The target is a death-on-curing family toxin of a type II toxin-antitoxin system, from Enterococcus.

Target sequence: MEDKINYFEKDHAIKEHDKIINISGGLHGIKDVGMLESMLEFIQNDLYYPSFLDKLNQLVGRTARFHIFMDGNKRTSIVLGAYFLKINGFTSDVIDYFIVEMENIIVLLVDRALTEEDFYDLLGLIISGAPYPESMQLVLYNAYTTFAENEKVRGEHKG

Starting binder: SRKLELIRRIAEAHELHKSGDYEEFRRAVEEIEEEFGDEIAKFGQAMAAVFNFFARLADELER

Predicted structure:
Amino acid sequence: MEDKINYFEKDHAIKEHDKIINISGGLHGIKDVGMLESMLEFIQNDLYYPSFLDKLNQLVGRTARFHIFMDGNKRTSIVLGAYFLKINGFTSDVIDYFIVEMENIIVLLVDRALTEEDFYDLLGLIISGAPYPESMQLVLYNAYTTFAENEKVRGEHKG
Amino acid sequence: SRKLELIRRIAEAHELHKSGDYEEFRRAVEEIEEEFGDEIAKFGQAMAAVFNFFARLADELER
């Protein structure tokens, strides 16, 4: 199963992004094709990213945090991560769980309420199906309260 | 939007706890539990973990 990791190319990533924008609205298109190509090629480098988790973390994290696409980067990161899991033999149960959890967690990462190190650890727990240990539950509690405070401040701007 | 409402309710409860309004905090947590119930877990384990910590804090404040 982990002897060979299957990858996808930029054309698939662009196709999935276009689908997301067609549904949710926003700006179609890619800000930097070279950045997308480089990211998809670079995660294949076993020297820097030896494990599947390392590769998945970069794929999801870079798509969500960097302006690879004009819009929809968070949603696109989840969809591409789910596809990466799919082509590498993860079950639909794990993929569905990944999607549900990432909808909560990716916004915490982008808002910086969750550290990159804790995001990596959560991602590993999610794809393995392991329960969140008590220390990670506390991390999530603190991240969510920070995020909720940030959202309250944003929501208090008068419309 | 049920998820966004839950996040807002959590923020309100958190502010009550921070300000020392512990009876209002406990009541807010109870209202969230009554309104959302098992639905909280459907938003994912991350959301369930957050609310479980709120529930523990509320239990510690009252009997």

All structures and effects on binding here are a prediction model's reasonable guesses, not measurements.

What do the binder edits K3Q, I7V and Q45F do together? K3 hydrogen-bonds to target N104, and I7 grazes target F147. Q45 lies against the target's Y97 and Y132, with a backbone hydrogen bond to its E101.

Result: Predicted binding is reduced, and the model finds no reliable pose. Any of the three could be responsible, so the starting design remains the running best.

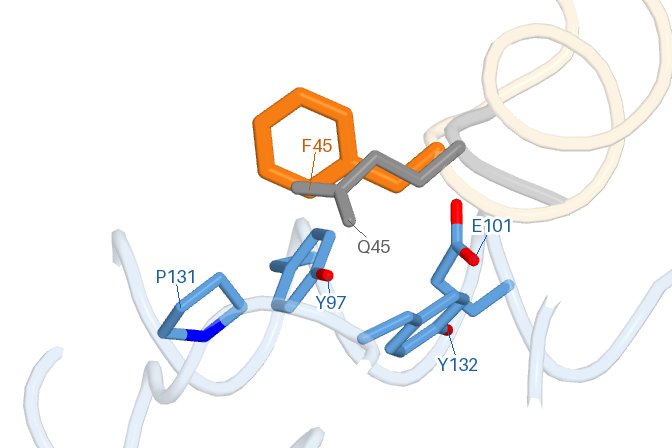
Q45F near target Y97, E101 and Y132, with the old side chain gray, the new one orange and target residues blue. Dashes in these pictures mark polar contacts in a single prediction; the text follows the consensus of the predictions, so the two can differ.

What about F43K alone? F43, in the binder's third helix, makes a backbone hydrogen bond to target N104.

Result: Predicted affinity is lower, with no convincing pose. Lysine could make the same backbone bond, so the greasy side chain may help hold this part of the binder in shape.

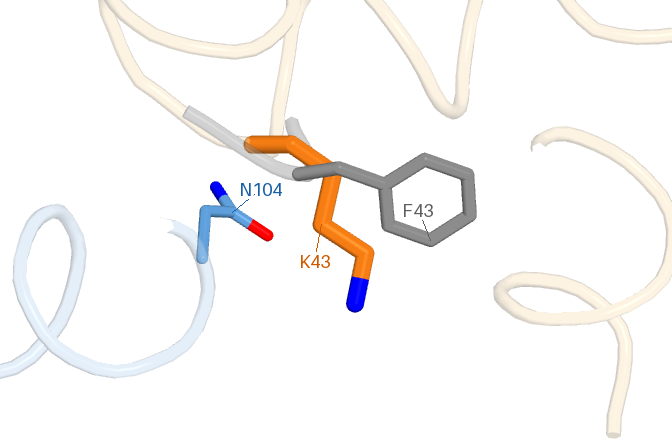
F43K beside target N104.

How do H14Y, A46W and M47L fare? H14 rests on target T145 and M47 on target Y144. A46 sits against the target's N104 and L140, its backbone bonded to E101.

Result: The variant is inferior by the score and cannot be placed with confidence. Tryptophan may be too large for alanine's close quarters, though this round does not isolate it.

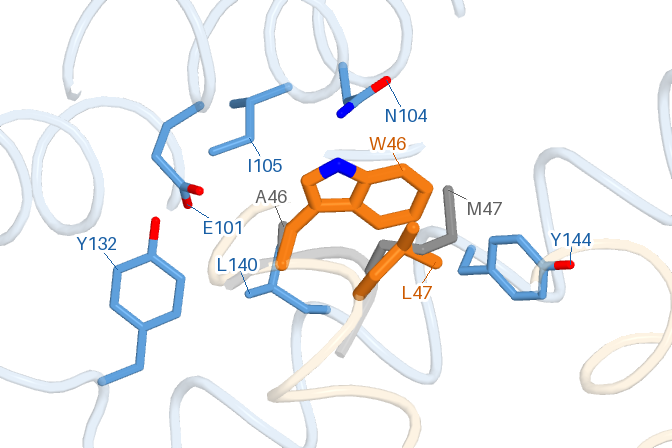
A46W and M47L among target E101, N104, L140 and Y144.

What happens with I7V, E15R and A46S? I7 brushes target F147, E15 lies near the like-charged target E149, and A46 meets target E101, N104 and L140.

Result: Predicted binding is reduced, and no trustworthy pose emerges. Reversing the charge at 15 should ease repulsion, but any benefit is hidden in the combination.

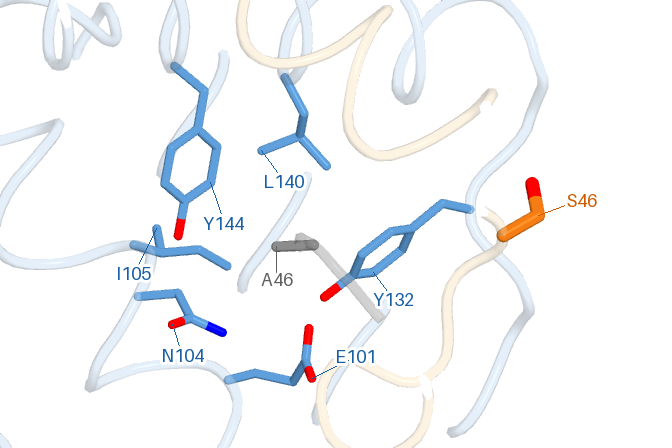
A46S near target E101, N104 and L140, overlaid on the earlier design's pose.

Does A11G make a difference? A11, in the binder's first helix, only skims target A148.

Result: Predicted binding is essentially unchanged. Glycine keeps the same faint contact, suggesting the methyl group contributes little. The edit is not kept.

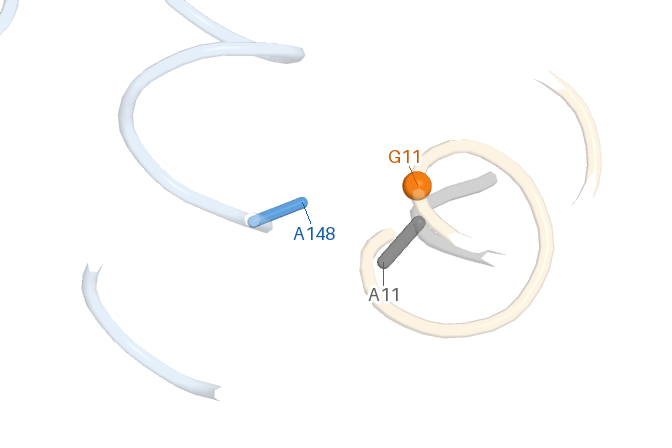
A11G beside target A148.

How does the binder respond to K3F, F43Y and M47E? K3 and the backbone of F43 both hydrogen-bond to target N104, while M47 leans on target Y144.

Result: Predicted affinity falls, and the pose becomes uncertain. Losing lysine's hydrogen bond or putting a charge against the tyrosine ring could each be costly, but the effects cannot be separated.

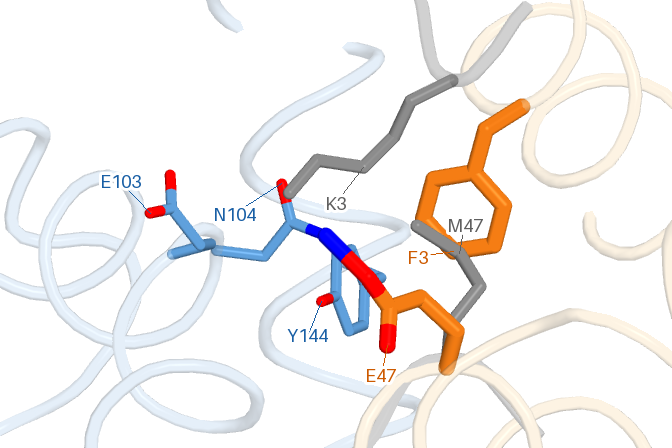
M47E and K3F with target E103, N104 and Y144.

What does Q45R do? Q45, at the start of the binder's fourth helix, touches the target's Y97 and Y132 and bonds to its E101 through the backbone.

Result: The score is about level, so Q45 stays. Arginine keeps those contacts, adds a hydrogen bond to Y97 and lies along E101, while binder H14 picks up target Y141. The cost of pinning down a long, flexible side chain may cancel these gains.

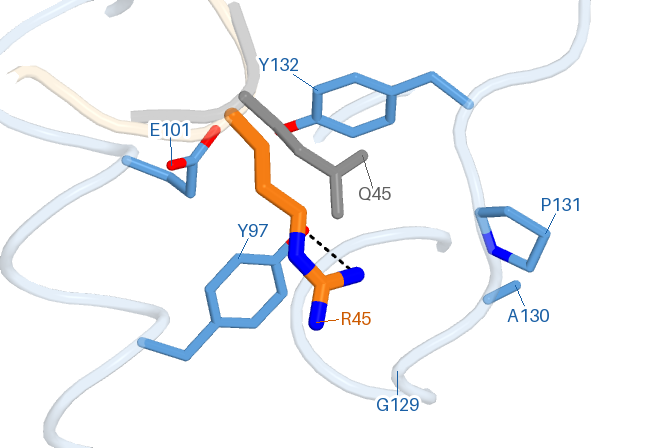
Q45R with target Y97, E101 and Y132.

And Q45A? This edit leaves just a methyl group where glutamine meets target Y97 and Y132.

Result: Predicted binding is improved, and this becomes the running best. Alanine retains both tyrosine contacts and the backbone bond to target E101. Binder H14 gains target Y141, but it did so with arginine too. More likely, alanine helps by favoring the helix and making the same contacts with less flexibility.

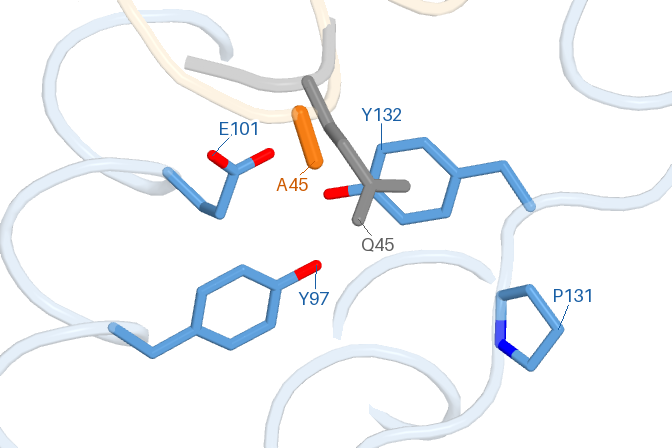
Q45A with target Y97, E101 and Y132.

What follows from M47V? M47, in the fourth helix, rests against target Y144.

Result: Predicted affinity is lower, and methionine stays. Valine still reaches Y144, but elsewhere binder L57 loses target Y141 as binder L4 gains target F147. The short, branched side chain, less suited to a helix, may shift how the binder sits.

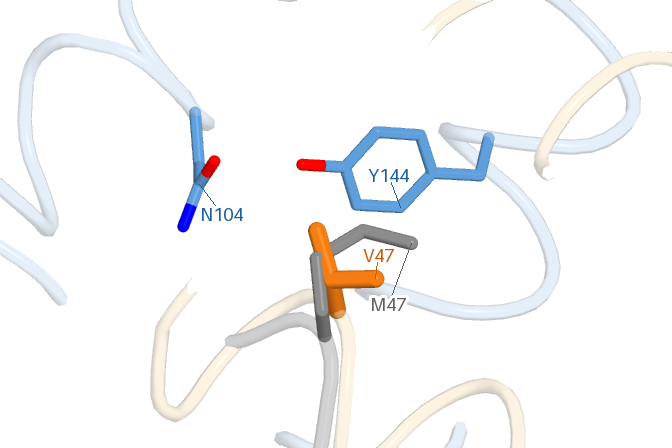
M47V near target N104 and Y144.

What is the effect of A46H? In the running best, A46 touches target N104 and bonds through its backbone to target E101.

Result: This design is inferior by the score. Histidine hydrogen-bonds to the target's E101, N104 and Y144 and presses on its I105, Y132 and L140, while binder K3 gains a salt bridge to target E103. Yet binder F43 loses its backbone bond to N104. The ring probably wedges into a tight spot, adding contacts at the expense of fit.

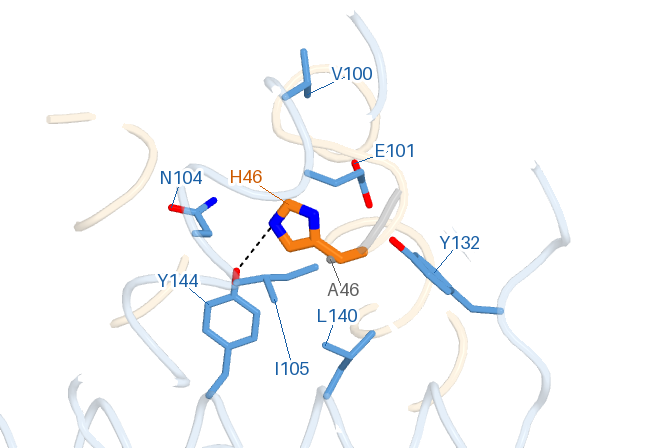
A46H surrounded by target E101, N104, I105, Y132, L140 and Y144.

What comes of H14D, A49G and F54L? H14 now hydrogen-bonds to target Y141 and lies against both it and T145. A49 touches target Q137, and F54 meets target Y141.

Result: Predicted affinity is higher, and all three edits are carried forward. Aspartate preserves histidine's contacts, leucine still meets Y141, and glycine only grazes Q137. Binder L57 loses Y141. Smaller side chains may let the helices settle better, but no single edit can take the credit.

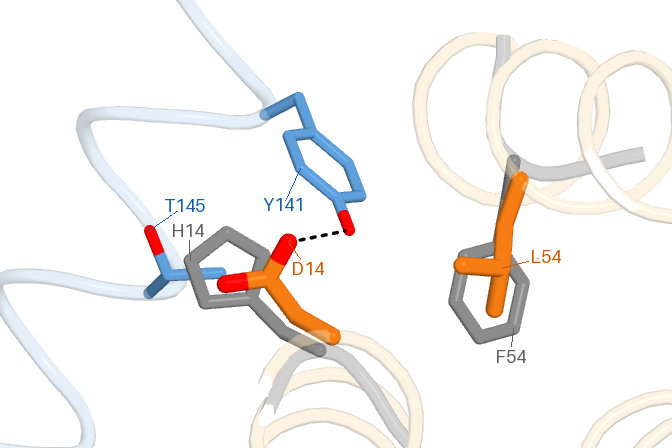
H14D and F54L with target Y141 and T145.

Where does F53V lead? F53, farther along the fourth helix, lies on target L138 and Y141.

Result: The variant is superior by the score and becomes the running best. Valine keeps both contacts and adds target Q137. A compact hydrophobic group seems to fit this stretch of target helix better than a wide ring.

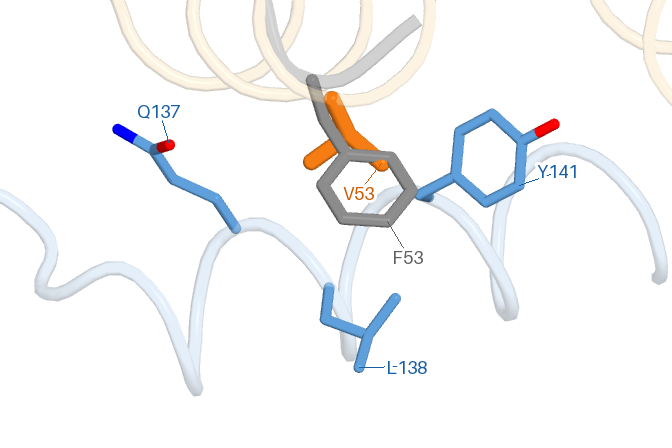
F53V against target Q137, L138 and Y141.

What do F43V, A45S and N52L bring? F43 has its backbone bond to target N104, A45 nestles against target Y97 and Y132, and N52 brushes target Q137.

Result: Predicted binding is sharply reduced. The contacts at 43 and 52 persist, while serine trades packing on the tyrosines for hydrogen bonds to target Y97 and E101. That may be a poor exchange, although valine could also disturb the binder's fold.

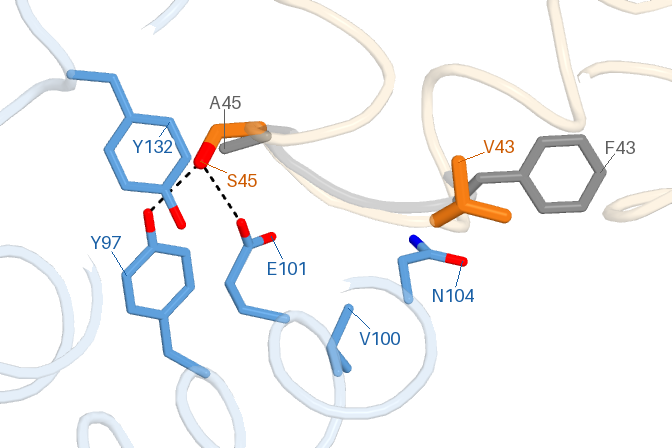
A45S and F43V near target Y97, E101, N104 and Y132.

How does F43L compare? F43 engages target N104 through its backbone.

Result: Predicted affinity hardly moves, and F43 is retained. Leucine preserves the bond. Given the loss with lysine, the position appears to need a sizable hydrophobic side chain, though not necessarily a ring.

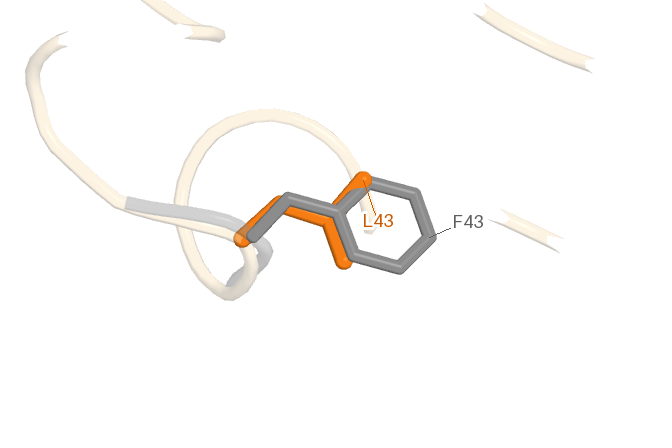
F43L, with no target residue close enough to be drawn.

Does I10F change anything? In the running best, I10 in the first helix touches target Y141.

Result: Predicted binding is about the same, and the edit is set aside. Phenylalanine makes no consistent contact with the target, which suggests that isoleucine's contact is a minor one.

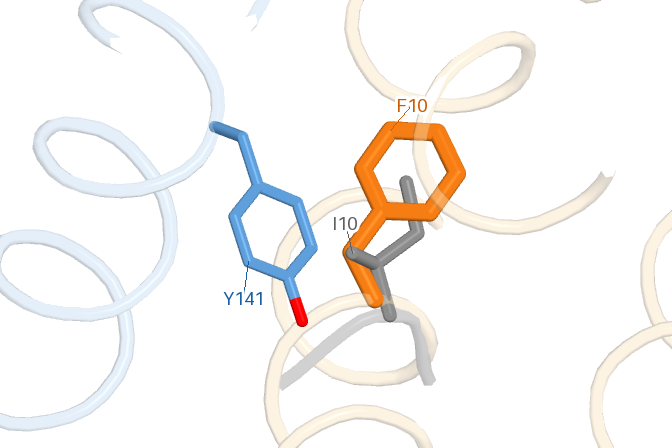
I10F near target Y141.

What happens under I7E, A45D and R56H? I7 now rests on target Y144, A45 sits by target Y97, Y132 and E101, and R56 forms a salt bridge with target E134.

Result: Predicted affinity is far lower, with no dependable pose. The edits put a charge at a hydrophobic contact, set an acid beside E101 and probably remove the salt bridge. Each is a plausible cause.

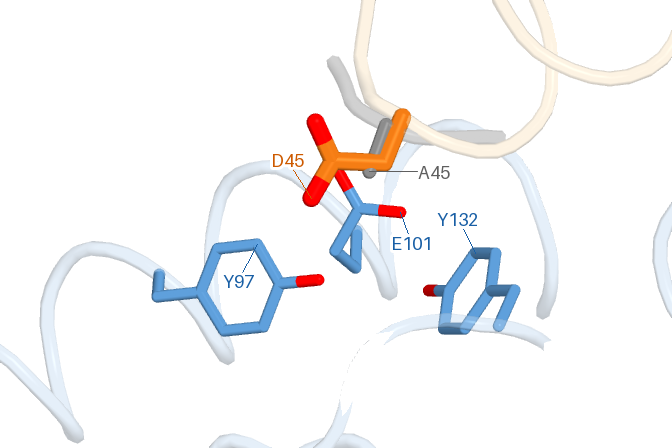
A45D near target Y97, E101 and Y132, overlaid on the earlier design's pose.

What does G44Y do? G44, in the loop before the fourth helix, lightly touches target V100, E101 and N104.

Result: The design is far inferior by the score, and the model cannot settle on a pose. Tyrosine probably has no room so near the target, and the turn may also depend on glycine's backbone freedom.

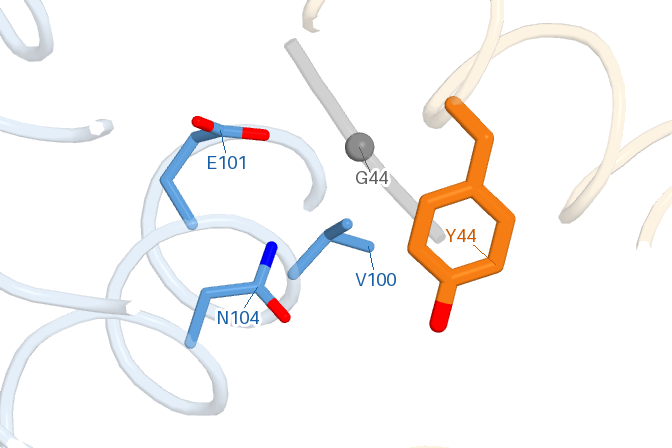
G44Y near target V100, E101 and N104, overlaid on the earlier design's pose.

How does V50A fare? V50, in the fourth helix, contacts target L140, Y141 and Y144.

Result: Predicted binding is improved, so the edit joins the running best. Alanine gives up L140 but keeps both tyrosines. Its small size and preference for helices may allow a more relaxed fit.

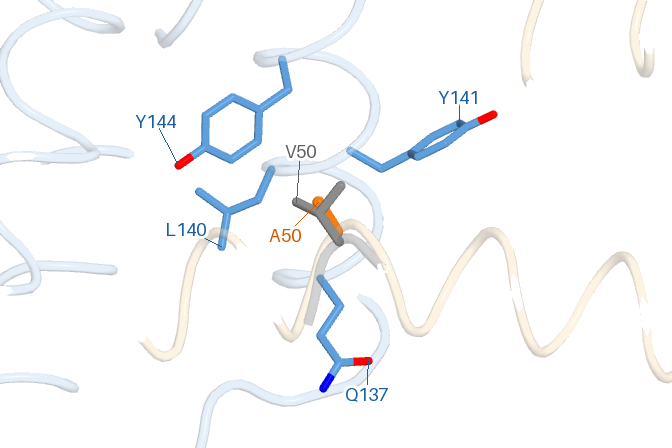
V50A facing target Q137, L140, Y141 and Y144.

What about D14W? D14 hydrogen-bonds to target Y141 and lies against both it and T145.

Result: Predicted affinity drops steeply, and aspartate stays. Tryptophan still touches Y141 but loses the hydrogen bond and T145. The site seems to suit a smaller polar group, such as histidine or aspartate.

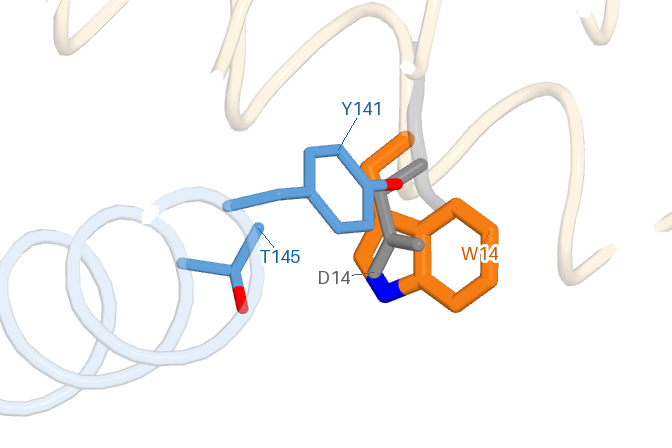
D14W with target Y141 and T145.

The overall best design carries H14D, Q45A, A49G, F53V, F54L and V50A. It is far superior to the start by the score, and its interface is predicted with confidence.

Final binder: SRKLELIRRIAEADELHKSGDYEEFRRAVEEIEEEFGDEIAKFGAAMAGAFNVLARLADELER

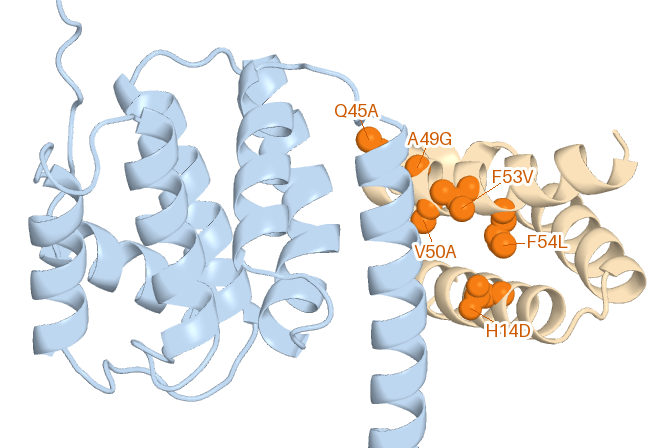
The final complex, with the target pale blue, the binder pale orange and side chains that differ from the start as orange spheres.

What does this target want from a binder? The predictions favor a helix presenting compact, nonpolar side chains to its tyrosines. Alanine at binder position 45 meets target Y97 and Y132, alanine at 50 meets Y141 and Y144, and valine at 53 meets Q137, L138 and Y141. Binder M47 and I7 cover target Y144, and L54 adds to the packing on Y141.

Polar contacts complete the modelled interface. Target E101 bonds to the backbone of binder A45 and A46, and target N104 to K3 and the backbone of F43. A modest polar residue at binder position 14 bonds to target Y141, while binder R56 reaches target E134 and Q137.

The predictions favor keeping glycine at 44, alanine at 46 and a sizable hydrophobic residue at 43. They argue against bulky rings at 14, 44 and 46, lysine at 43 and valine at 47. On this surface, predicted binding tends to improve when side chains shrink while keeping their main contacts.